The target was a transposase IS4 family protein from Leptospira, or possibly one domain of it.

Target sequence: MVQSLSEDEGVKISTGTILDATIIEVPKQRNTKEENTQVKKGEIPSEWEKDPSKLSQKDTEARWTKKGNKSYYGYKNHISVDSISKFIHEYHVTSANVYDGVASIELLKNRKTLYADSAYRNCDTFMKKMKDKSMIEKICFKGYKNRPLTEKEKKINTRVSRVRSRVEHVFGNMKSYSGKIIMTIGIERAKFQIGLINLVFNFRRFAFLQS

Starting binder sequence: MKKKNKKLYRLMDGYAQFVLWKVYPEVYKKYGDDEEEFEKQSNLVLEILAEDFEEFVRRRRKRR

All structures and binding effects described here came from computation, and none was measured.

## Variant 1: A16L and V27S

Given A16L and V27S, the binder was predicted to bind the target far worse. In its first helix, A16 had rested against target V200 and V27 against target F192. Leucine may have crowded a spot suited to a small side chain, or serine may have weakened a hydrophobic contact. The variant could not be placed reliably on the target, and the starting design remained the running best.

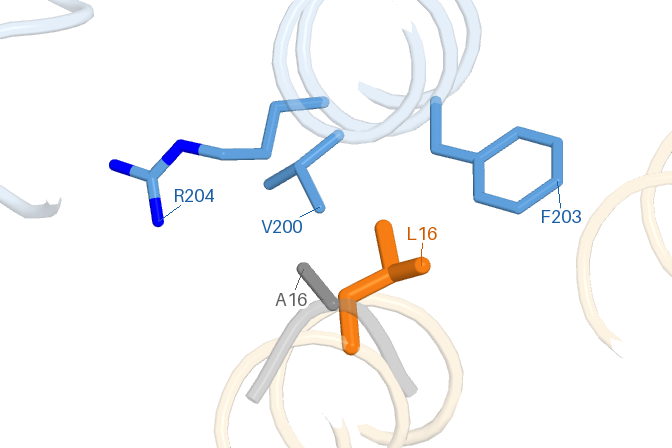
Binder edit A16L near target V200, F203 and R204, with the old side chain in gray, the new one in orange and target residues in blue. In every panel, a dashed line is a polar contact in that particular model; some don't hold up in repeat predictions, and the text doesn't count them.

## Variant 2: D13E and A50L

With D13E and A50L, the binder appeared in the prediction to bind much less tightly. Binder D13 had formed a salt bridge with target R204, while A50, in the second helix, only grazed target M1, V2 and L199. Glutamate preserves the charge but lengthens the reach, and leucine needs more room than alanine. Either could have disturbed the fit, but no dependable complex emerged, and both edits were dropped.

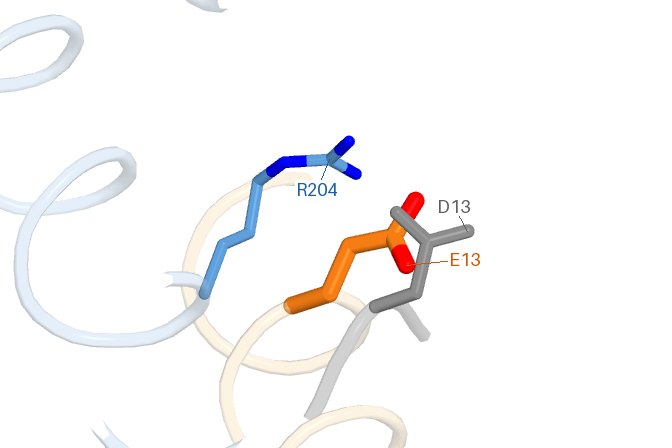
Binder edit D13E beside target R204, with the variant laid onto the earlier design's pose.

## Variant 3: L46I

The predicted outcome of L46I was no real change in binding. Isoleucine lay against target F192, G195 and L196, just as leucine had, suggesting that this hydrophobic patch accepted either branching pattern. Binder F53 also reached target V2, and binder V57 reached target L5, but the running best was unchanged.

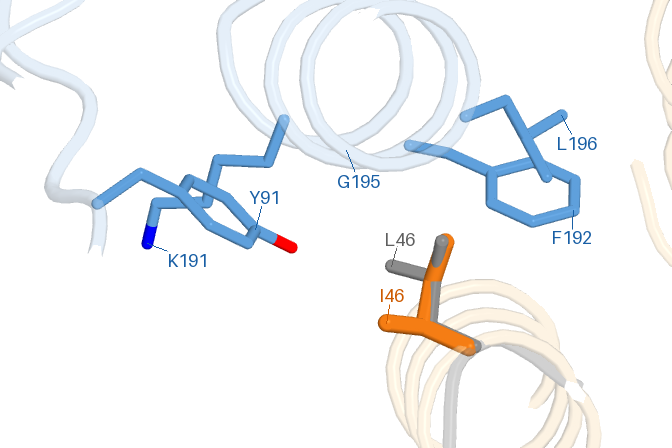
Binder edit L46I among target F192, G195 and L196.

## Variant 4: R61Y

Given R61Y, the binder was expected to bind about as well as before. Near the end of the second helix, arginine had only brushed target E7 and D8. Tyrosine settled against target E9, G10 and F206 and hydrogen-bonded to target Q210. These added contacts brought no evident benefit, and the edit was not kept.

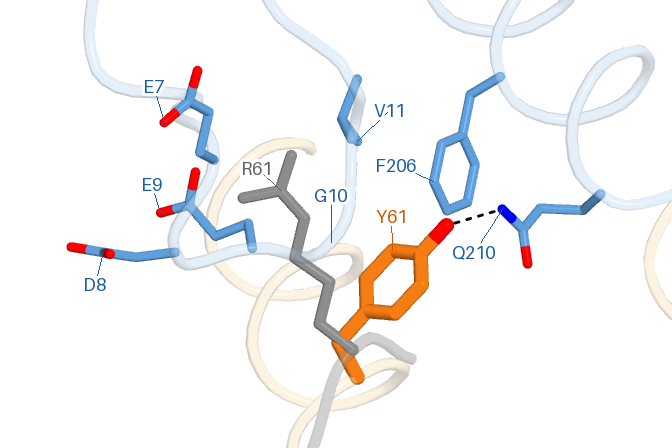
Binder edit R61Y near target E9, G10, F206 and Q210.

## Variant 5: Y24F and V57L

With Y24F and V57L, the modelled binder appeared to hold the target far less tightly. Binder Y24 had lain against target F192 and Q193, and V57 against target F206. Removing a hydroxyl and adding a carbon look like mild changes, yet the binding arrangement became uncertain. The old contacts did not explain so large a loss, and neither edit was retained.

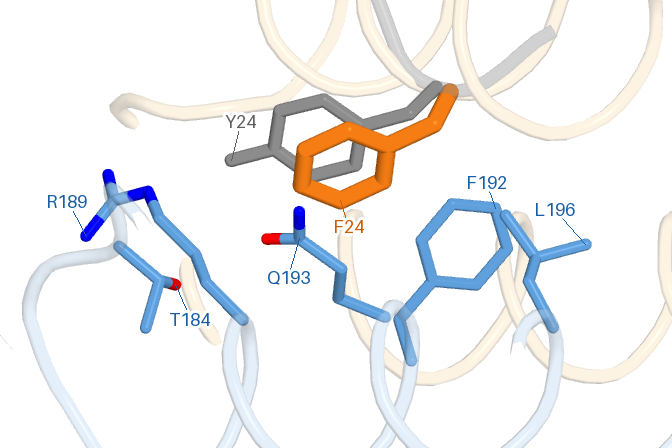
Binder edit Y24F near target R189, F192, Q193 and L196.

## Variant 6: E47P

The computed outcome of E47P was a large loss of binding. Binder E47 had scarcely met the target, skimming only its M1, but it sat within the second helix. Proline lacks the backbone hydrogen that a helix needs, so it probably distorted the support for neighbouring interface residues. The variant had no convincing placement and was discarded.

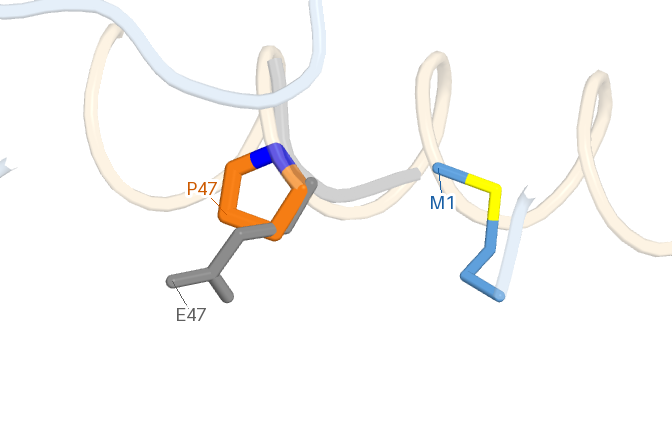
Binder edit E47P beside target M1.

## Variant 7: L46M, L49Y and R60Q

Given L46M, L49Y and R60Q, the binder was predicted to bind much worse. Binder L46 had covered target F192, G195 and L196, and L49 had met target L199. Binder R60 had leaned on target F206 and hydrogen-bonded to target Q210. Fitting a bulky tyrosine against target L199 was one plausible difficulty, but without a trustworthy complex no single edit could be blamed. None was carried forward.

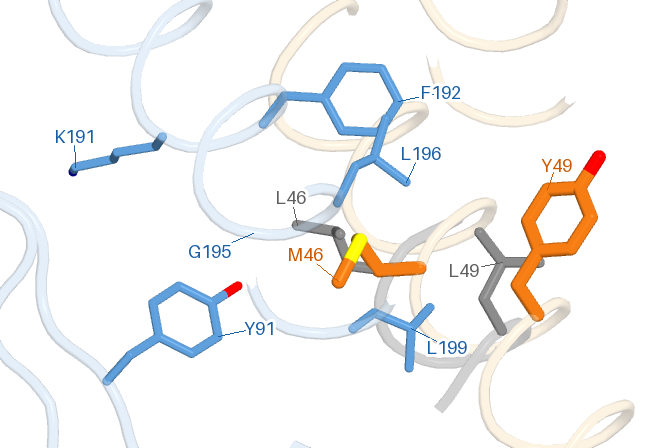
Binder edits L46M and L49Y near target F192, G195, L196 and L199.

## Variant 8: D13N, F38V and F53W

With D13N, F38V and F53W, the binder appeared far weaker in the prediction and had no well-defined position on the target. Asparagine removed the charge that binder D13 had paired with target R204. Valine shortened a side chain that had spanned target E188, R189 and F192. Tryptophan enlarged the ring nestled among target L5, F87, N202, F203 and F206. Any of these could have mattered, and the starting design stayed the running best.

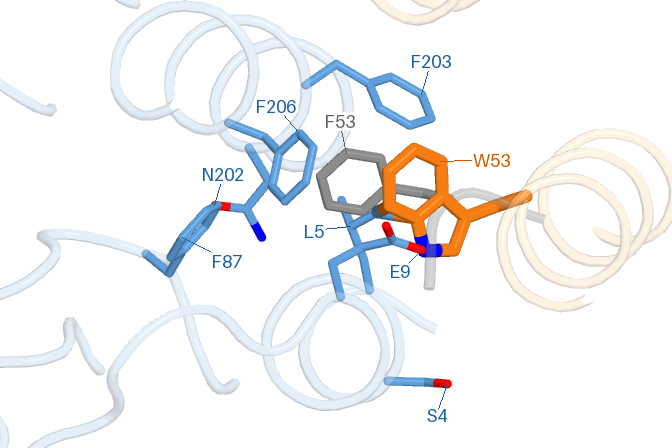
Binder edit F53W among target L5, F87, N202, F203 and F206.

## Variant 9: R61L

The predicted outcome of R61L was a gain in binding. In place of arginine's glancing approach to target E7 and D8, leucine packed against target E9 and F206. Binder F53 picked up target V2 and binder V57 picked up target L5, although binder N5 lost its hydrogen bond to the backbone of target Q210.

A compact hydrophobic side chain may have suited the edge of target F206. Tyrosine had reached that ring too, however, so the contacts did not fully explain the difference. This variant became the running best.

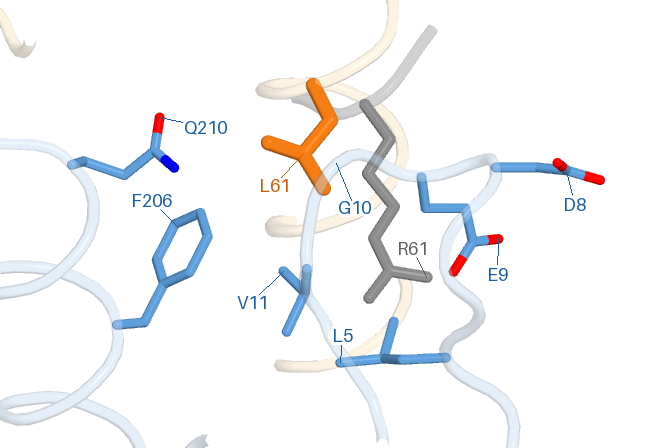
Binder edit R61L near target E9, V11 and F206.

## Variant 10: Y9H

Given Y9H, the binder was expected to bind better. In the running best, binder Y9 made only slight contact with target R204 and A207. Histidine sat against target A207 and hydrogen-bonded to both its backbone and target S211, while binder N5 regained its bond to the target Q210 backbone. The smaller ring probably placed its polar atoms better at the end of this target helix. Y9H joined R61L in the running best.

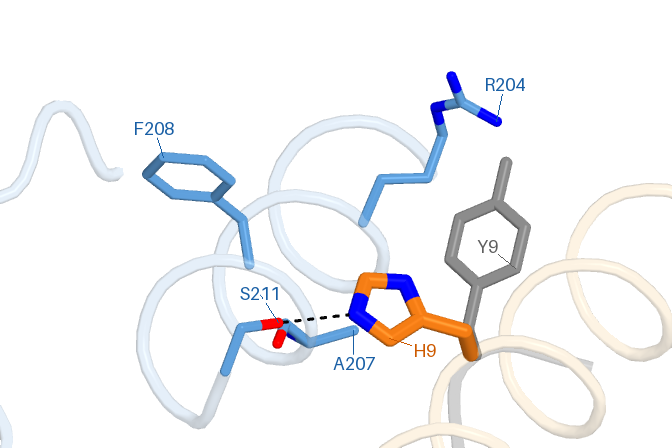
Binder edit Y9H near target R204, A207 and S211.

## Variant 11: M1P, F53Y and L61Y

With M1P, F53Y and L61Y, the modelled binder appeared to bind far less tightly. Binder Y53 hydrogen-bonded to the backbone of target N202 and still touched target F203 and F206, but lost phenylalanine's contacts with target V2 and F87. Binder position 61 lost its contact with target V11, and position 1 its faint touch on target S211. Binder E54 also gave up a hydrogen bond to the target Q3 backbone.

A hydroxyl may have been unwelcome in the largely hydrophobic pocket around binder position 53, though that edit was not isolated. A restored salt bridge from binder D13 to target R204 did not compensate, and the variant was set aside.

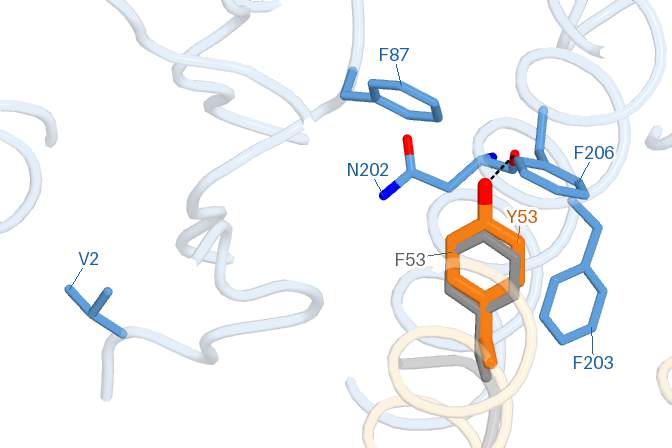
Binder edit F53Y among target V2, F87, N202, F203 and F206.

## Variant 12: L46I and V57M

The computed outcome of L46I and V57M was a gain in binding. Binder I46 kept the same partners as leucine. Binder M57 retained valine's contacts with target L5 and F206 and extended to target V2 and F87, while binder F53 lost touch with F87. The long, flexible methionine probably filled this hydrophobic recess more fully. L46I alone had made little difference in an earlier design, which pointed toward V57M without proving it responsible. Both edits entered the running best.

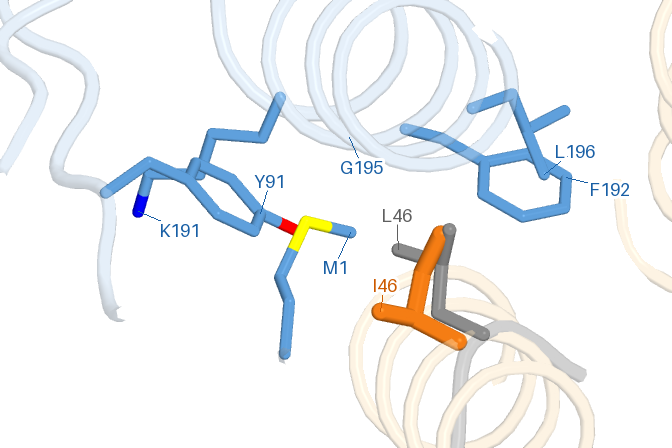
Binder edit L46I near target F192, G195 and L196.

## Variant 13: L20I

Given L20I, the binder was predicted to bind worse. Binder L20 had touched target Y177, I197 and V200, whereas isoleucine no longer reached I197. Branching closer to the backbone apparently left this part of the surface less well filled, so leucine stayed.

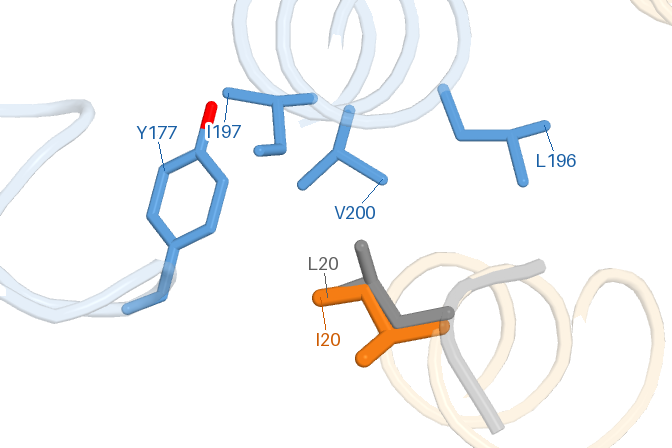
Binder edit L20I among target Y177, L196, I197 and V200.

## Variant 14: Y28E and E39K

With Y28E and E39K, the binder appeared in the prediction to bind about as tightly. Binder E28 replaced tyrosine's packing and hydrogen bond to target R189 with a salt bridge, and binder E35 and the backbone of binder G32 also engaged R189. Binder K39 still lay against target E188, now without a like charge. The charges looked better matched, but water competes strongly for such pairs, which may have limited their value. The running best did not change.

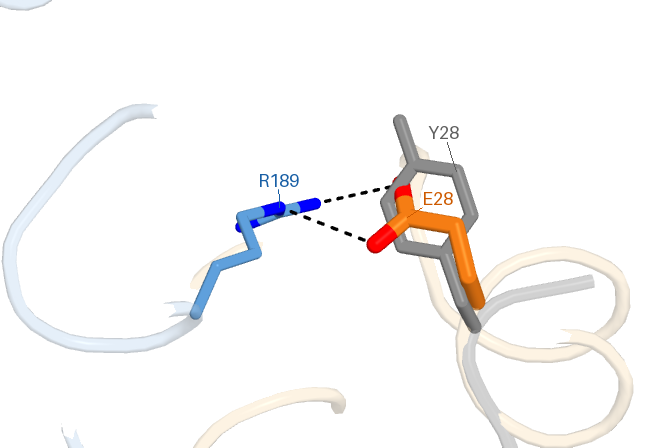
Binder edit Y28E beside target R189.

## Variant 15: E39K

The predicted outcome of E39K alone was no real change in binding. Lysine kept the contact with target E188 and removed the pairing of negative charges, suggesting that this repulsion had cost little. Elsewhere, binder L20 gained contact with target L196 and binder V19 lost contact with target F203. The edit was not adopted.

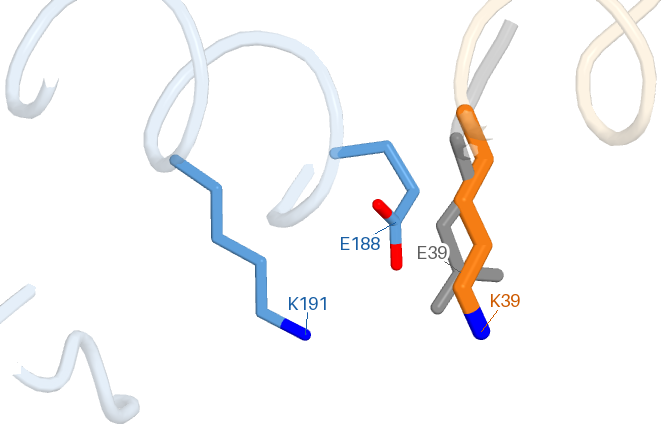
Binder edit E39K near target E188 and K191.

## Variant 16: V19S, Y28E and R60W

Given V19S, Y28E and R60W, the binder was expected to bind better. Binder S19 only skimmed target L196, V200 and F203, where valine had packed, while binder L20 gained contact with L196. Binder E28 formed a salt bridge with target R189, again joined by binder E35 and the G32 backbone. Binder W60 lay against target F206, as arginine had.

Tryptophan's broad ring may have covered F206 better, and the similar network around target R189 had brought no gain in variant 14. Still, no edit was tested alone, so the credit remained shared, and all three were kept.

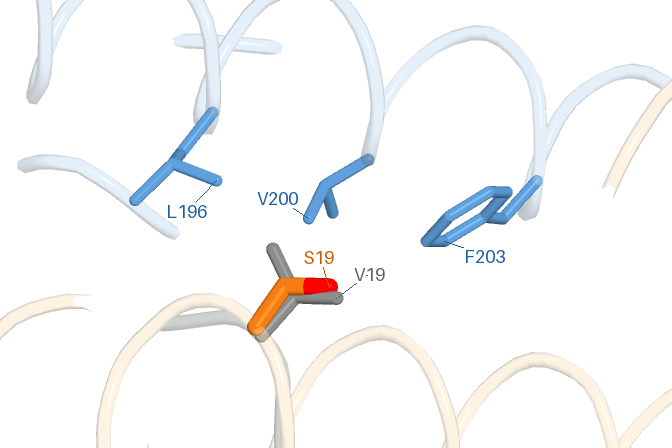
Binder edit V19S near target L196, V200 and F203.

## The overall best and what the target favored

Variant 16 was the overall best, carrying Y9H, V19S, Y28E, L46I, V57M, R60W and R61L. It was predicted to bind far better than the starting design, with a confidently modelled interface.

Final binder sequence: MKKKNKKLHRLMDGYAQFSLWKVYPEVEKKYGDDEEEFEKQSNLVIEILAEDFEEFMRRWLKRR

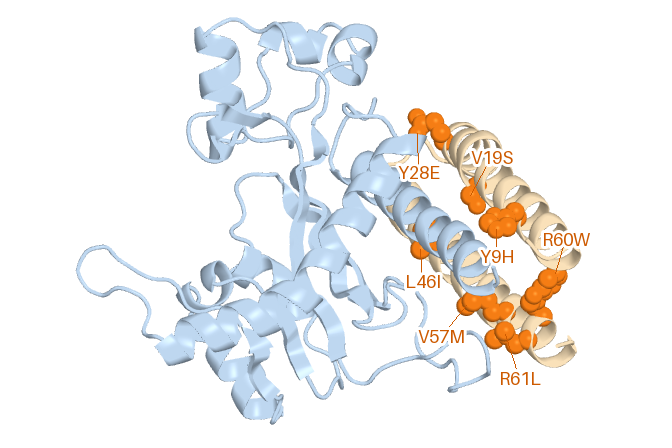
The whole final complex, with the target in pale blue, the binder in pale orange and side chains that differ from the start as orange spheres.

The predictions favored hydrophobic coverage along the target's helical surface from F192 to F206. Binder Y24, V27, F38 and I46 surrounded target F192, with leucine serving equally at position 46. Binder A16 and L20 met target V200, and L49 met target L199. Binder F53, F56, M57, W60 and L61 gathered around target F206, with F53 and M57 also reaching target V2 and F87.

Among polar side chains, the predictions favored histidine at binder position 9, bonding to target A207 and S211. Glutamates at binder positions 28 and 35 complemented target R189, though better charge matching alone brought no evident gain.

The clearest things to avoid were proline within the second helix and isoleucine at binder position 20. Larger side chains at binder positions 16, 49, 50 and 53 also warranted caution, although each had been tried only alongside other edits.